The target, a response regulatory domain-containing protein from Halobacteria, has this sequence: MSILYVSKSAVIADDDETIRSILQYKLSNAGYDLTVCHDGEECRQALDGGVTPDVVVLDVMMPRMKGTQVLRTIRRGELAVDPDVPVVMLTSRGQEADVLEGLDSGADEYLTKPFSPNELLARIDRLVGR

The starting design, a 70-residue minibinder, has this one: SYEELRRLKVEYAALVATMASINHQFDRTAAERRPDHKRLAKLAGQQATTADQMDDVADQIIAALEEINQ

Predicted structure:
Amino acid sequence: MSILYVSKSAVIADDDETIRSILQYKLSNAGYDLTVCHDGEECRQALDGGVTPDVVVLDVMMPRMKGTQVLRTIRRGELAVDPDVPVVMLTSRGQEADVLEGLDSGADEYLTKPFSPNELLARIDRLVGR
Amino acid sequence: SYEELRRLKVEYAALVATMASINHQFDRTAAERRPDHKRLAKLAGQQATTADQMDDVADQIIAALEEINQ
Repeated sequence: MSILYVSKSAVIADDDETIRSILQYKLSNAGYDLTVCHDGEECRQALDGGVTPDVVVLDVMMPRMKGTQVLRTIRRGELAVDPDVPVVMLTSRGQEADVLEGLDSGADEYLTKPFSPNELLARIDRLVGR
Repeated sequence: SYEELRRLKVEYAALVATMASINHQFDRTAAERRPDHKRLAKLAGQQATTADQMDDVADQIIAALEEINQ
């Protein structure tokens, strides 16, 4: 059977171990090569260190560096990653100001917690395309 | 509650272990010289059922975390 050769990759940043495990399992089973980051600074370092994902998933509130700060850094071209890389932001109720900041900084999708892993995957697939 | 979250995390971990066992059985059966396709189909059905259970528990975990965090 002929297999589509194109690989898909994602970076996921969330400071909750259980969320990371759930998303890692779900997206890996959907065929994504993953880089999983524990906080915003780890994510920034990966994106500046040669990881070139097809999509970045950022929780808004993370230690050391907020997801909105990571997004701004990406969009300003301050990292090695493509400044136009698709970004999905994961937000909570009460983070409306951070959502507005993210819109000004160019996030492609926002997903409000609580979210289902299936819903996130569908949004990621649309952004990665194809 | 924190107690409900801990119980859900235990349940999710158990489902991950169950899935790993099913996947191992599937891979071993598929690697046989003459794979038992009826067994592969049954194992695939178990994979699907377990994946649905994992999705359901994951939804509950994410909701519980949001309630704790406000």

The target site combines a helical face carrying T18, I19, S21, I22, Y25, K26 and N29 with loop residues D16, S92, R93 and K113 to S116, followed by helical P117 and N118. All structures and binding outcomes here are computed, and none has been measured. Each round mutates the best binder so far, called the incumbent.

Problem 1. What do D55E and I62V, both in helix 2, do together?

Solution. Computed binding falls sharply, and no reliable pose emerges. In the incumbent, D55 forms a salt bridge with target K26, and I62 nestles against target I19, P114, F115 and P117. Either a longer acid or a smaller hydrophobic group could spoil the fit.

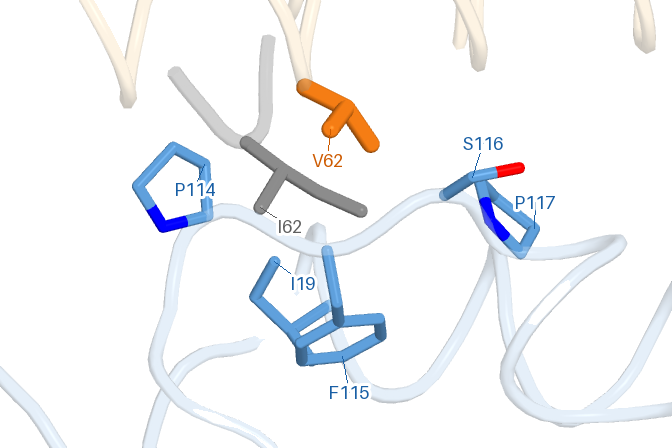
I62V is shown with the old side chain gray, the new one orange, and target I19 and P114 to P117 blue. Dashes in these pictures mark polar contacts in a single prediction; the discussion ignores those that don't recur across predictions.

Problem 2. How does helix 1 take Y12W with M19F?

Solution. Predicted binding is stronger, making this the incumbent. Where Y12 met only target I22, W12 lies across target S21, I22 and Y25 and hydrogen-bonds to S21. Binder F19 keeps methionine's contact with target Y25, while binder D59 loses its packing against target S116. More aromatic surface plausibly helps, though neither mutation can be credited alone.

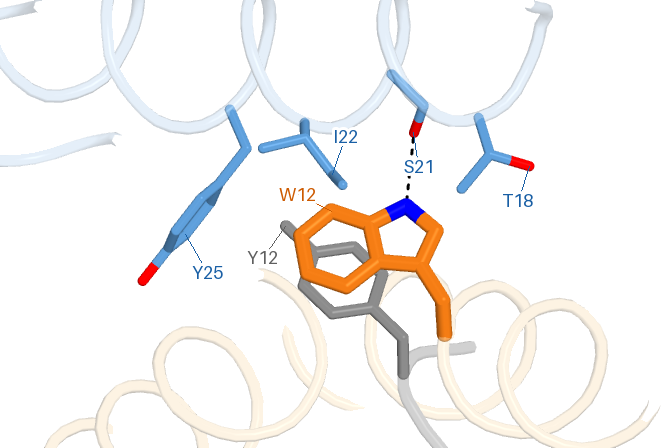
Y12W appears with target T18, S21, I22 and Y25.

Problem 3. What follows from K9R in helix 1 and E66Q in helix 2?

Solution. Computed binding goes down. R9 keeps lysine's contact with target T18, adding a hydrogen bond there and a salt bridge to target D16. But E66 hydrogen-bonded to target S92 and the R93 backbone and rested against K113 and P114, whereas Q66 retains only P114. The losses seem to outweigh the gains.

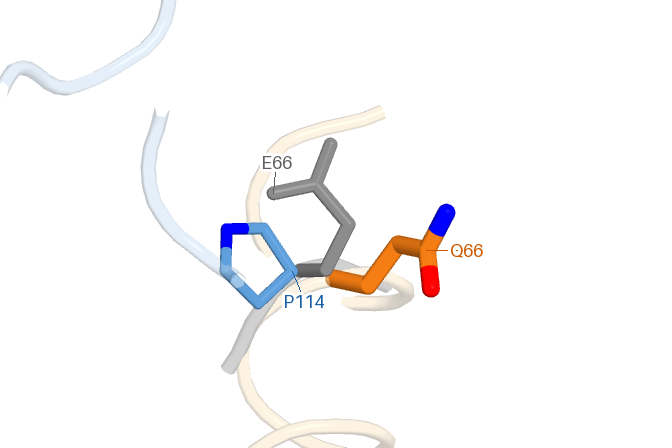
E66Q is drawn near target P114, with the old binder overlaid on the new pose.

Problem 4. What about M54W with I62L in helix 2?

Solution. Predicted binding is far weaker, and the binder cannot be placed with confidence. M54 ordinarily leans on target Y25, and I62 on target P114, F115 and P117. Tryptophan's bulk or leucine's different branching may be responsible.

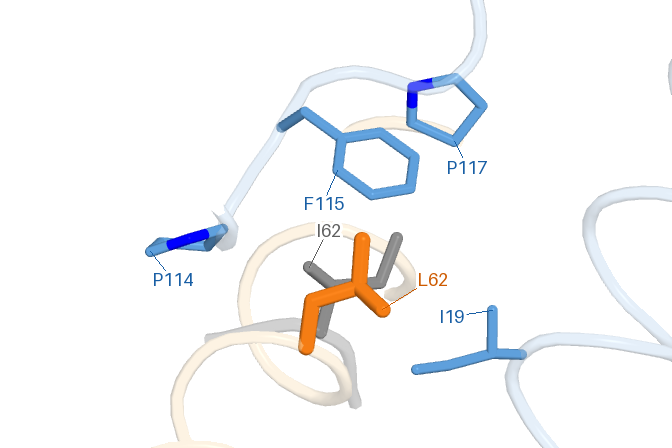
I62L is shown with target I19, P114, F115 and P117.

Problem 5. Where does K9L take the design?

Solution. Computed binding holds about level, and the incumbent stays. Leucine touches target T18 as lysine does, suggesting that this contact needs no positive charge.

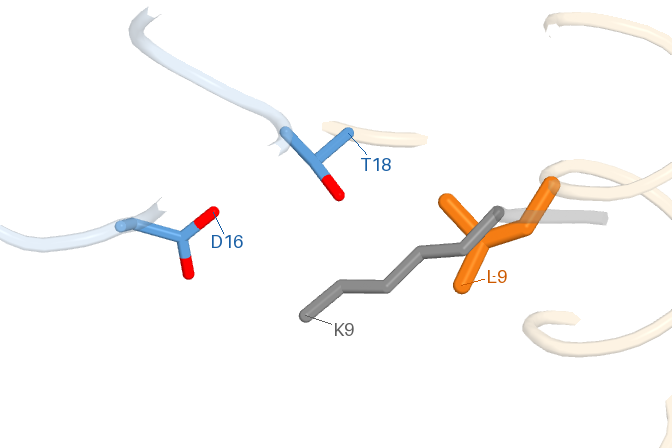
K9L appears beside target D16 and T18.

Problem 6. What happens with W12L?

Solution. Computed binding drops steeply, leaving no trustworthy pose. Leucine cannot supply tryptophan's hydrogen bond to target S21, and is probably too small to span target I22 and Y25.

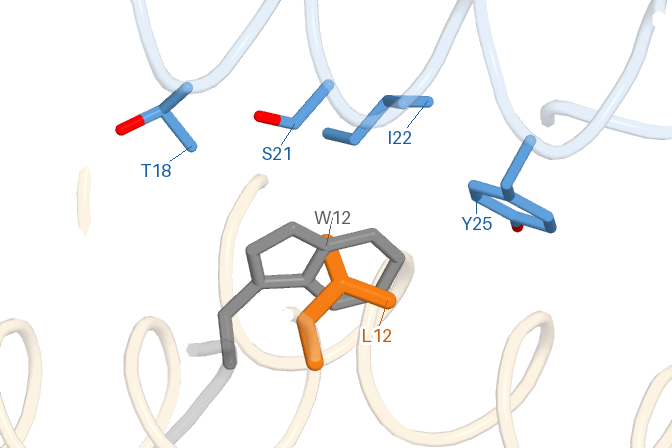
W12L is drawn with target T18, S21, I22 and Y25.

Problem 7. How does K9L fare alongside F19M?

Solution. Predicted binding is much weaker. L9 still meets target T18 and M19 still meets target Y25, so the contacts do not explain it. Since K9L alone changed little, suspicion falls on losing the ring, or on the combination.

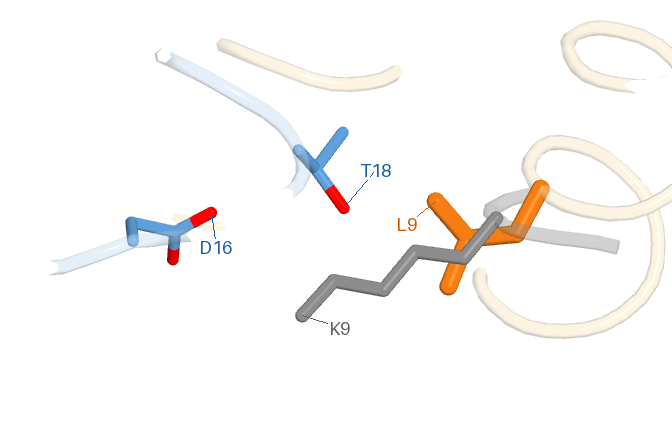
K9L is shown near target D16 and T18.

Problem 8. What does M54F do?

Solution. Computed binding goes far down, with no dependable pose. Both aromatic replacements tried here have accompanied large losses, suggesting that the space beside target Y25 suits a slender, flexible methionine better than a rigid ring.

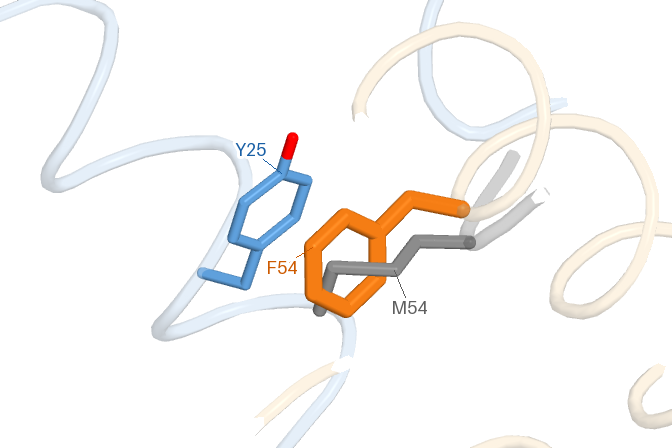
M54F appears with target Y25.

Problem 9. And A51I, in helix 2?

Solution. Computed binding goes up, and I51 joins the incumbent. Alanine only grazes target Y25, while isoleucine grazes both Y25 and N29. It may fill a little space at the rim, but such faint contacts explain little.

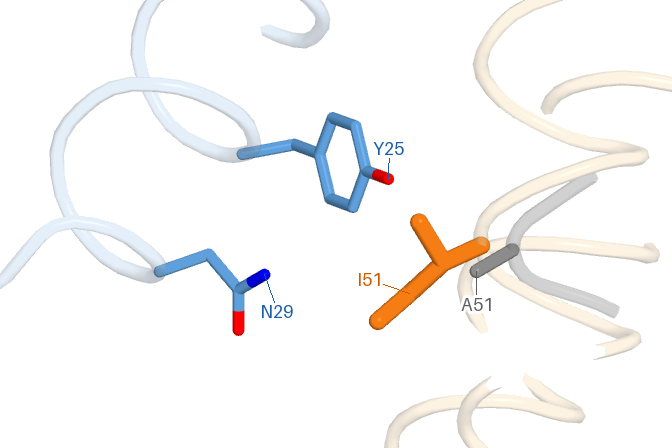
A51I is drawn beside target Y25 and N29.

Problem 10. What does F19M do by itself?

Solution. Predicted binding weakens. The incumbent's F19 now rests against target Y25 and N29, whereas methionine makes no lasting contact. Binder D55 also loses its hydrogen bond to Y25, so the phenyl ring may help position that tyrosine.

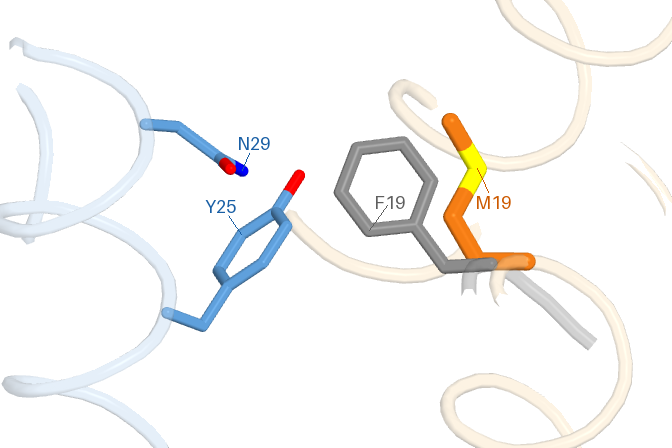
F19M is shown with target Y25 and N29.

Problem 11. How does F19I compare with the incumbent?

Solution. Computed binding goes down. Isoleucine gives up the ring's contacts with target Y25 and N29, and binder D55 again loses its hydrogen bond to Y25. Hydrophobicity alone seems insufficient without the ring's reach and flat face.

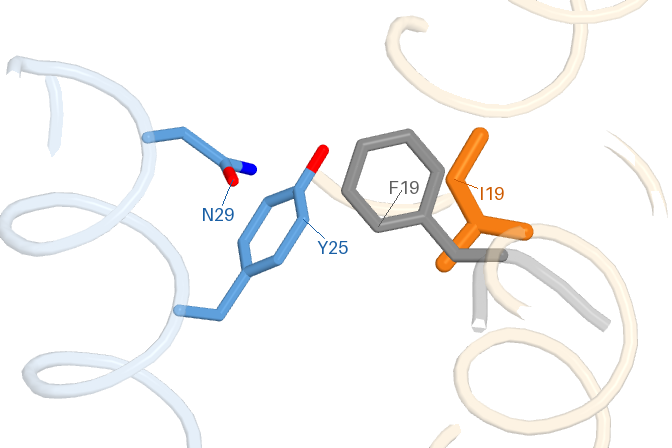
F19I appears near target Y25 and N29.

Problem 12. What comes of E66G?

Solution. Predicted binding is weaker. With no side chain, glycine loses the hydrogen bonds to target S92 and R93 and the contact with K113, and merely brushes P114. Binder F19 also slips off target N29. Glutamate appears to tether this end of helix 2 to the target's loops.

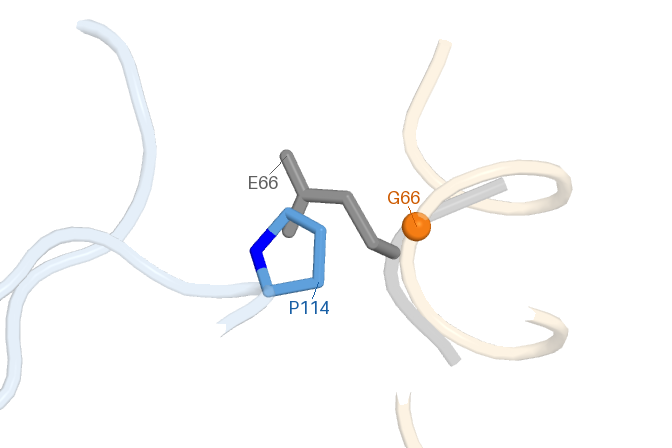
E66G is shown by target P114, with the old binder superimposed on the new pose.

Problem 13. What is the effect of Q47R in helix 2?

Solution. Computed binding rises, and R47 is carried forward. Neither side chain touches the target consistently, so contacts offer no explanation. A longer-range effect of the added charge is possible.

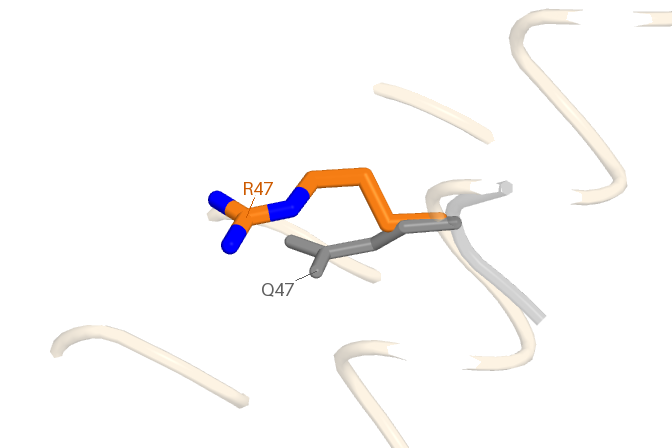
Q47R is shown, with no target residue near enough to draw.

Problem 14. What happens when F19A accompanies E66Q?

Solution. Predicted binding is far weaker. A19 loses the contacts with target Y25 and N29, Q66 keeps only target P114, and binder I62 parts from target I22. Both mutations remove contacts that seemed useful earlier, but their shares cannot be separated.

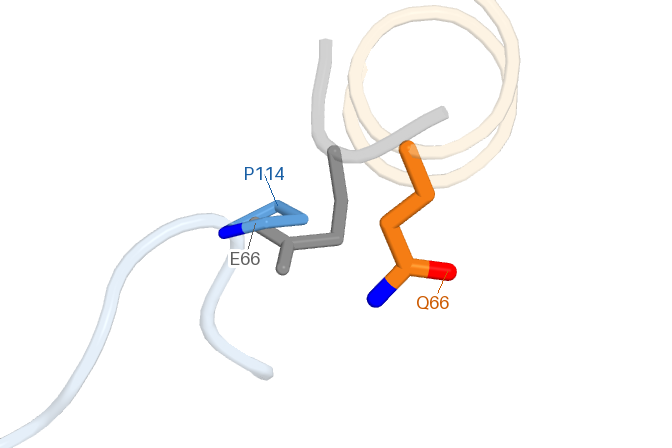
E66Q appears with target P114, the old binder laid over the new pose.

Problem 15. How does helix 2 respond to I51A with D59P?

Solution. Computed binding goes up, giving a new incumbent. A51 keeps a backbone hydrogen bond to target Y25 and now packs against it too. D59 skimmed target S116 and P117, and P59 also skims P114 and F115.

Nearby, binder D55, A58 and I62 gain packing against target Y25, P117 and I19, respectively. Binder I62 loses target P117, and binder E66 loses target P114 and its hydrogen bond to R93. Proline often bends a helix and may reseat this one, but neither mutation is tested alone on this incumbent.

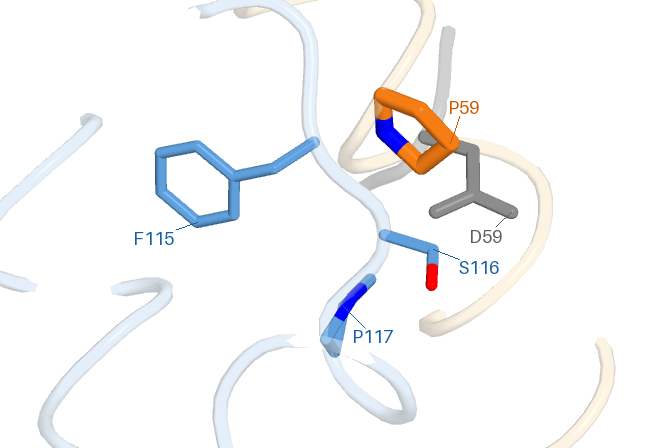
D59P is drawn with target F115, S116 and P117.

Problem 16. What about T18I in the binder's helix 1, with T49S in helix 2?

Solution. Predicted binding is essentially unchanged, so the incumbent remains. Neither position makes sustained contact with the target before or after mutation.

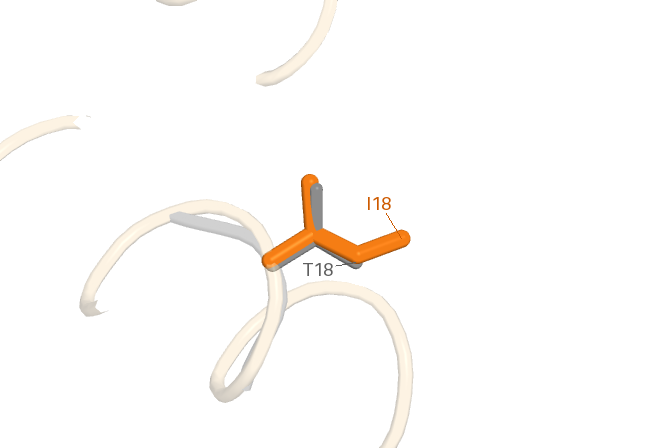
Binder mutation T18I is shown, with no target residue within drawing range.

The best design comes from round 15. It carries Y12W, M19F, Q47R and D59P, with a confidently modelled interface and far stronger predicted binding than the start.

Its sequence is: SYEELRRLKVEWAALVATFASINHQFDRTAAERRPDHKRLAKLAGQRATTADQMDDVAPQIIAALEEINQ

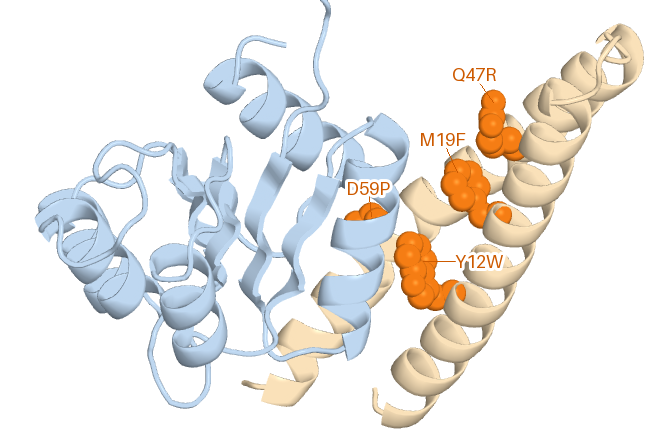
The whole complex shows the target in pale blue and the binder in pale orange, with side chains that differ from the start as orange spheres.

The predictions favor aromatic side chains against the target's helical face: tryptophan at binder position 12 for target S21, I22 and Y25, and phenylalanine at 19 for target Y25 and N29. On helix 2, they favor keeping flexible M54 beside target Y25, acidic D55 by target K26, and E66 reaching target S92 and K113. Binder A58, I61, I62 and L65 supply hydrophobic packing across target I19, I22 and the stretch around F115.

Binder R47 and the pairing of A51 with P59 are also favored, for less certain reasons, while position 9 tolerates leucine as a lone mutation. The predictions argue against removing the rings at binder positions 12 and 19, adding one at 54, or giving up the acid at 66. Even conservative changes to I62 deserve caution, although each was tried only alongside another mutation.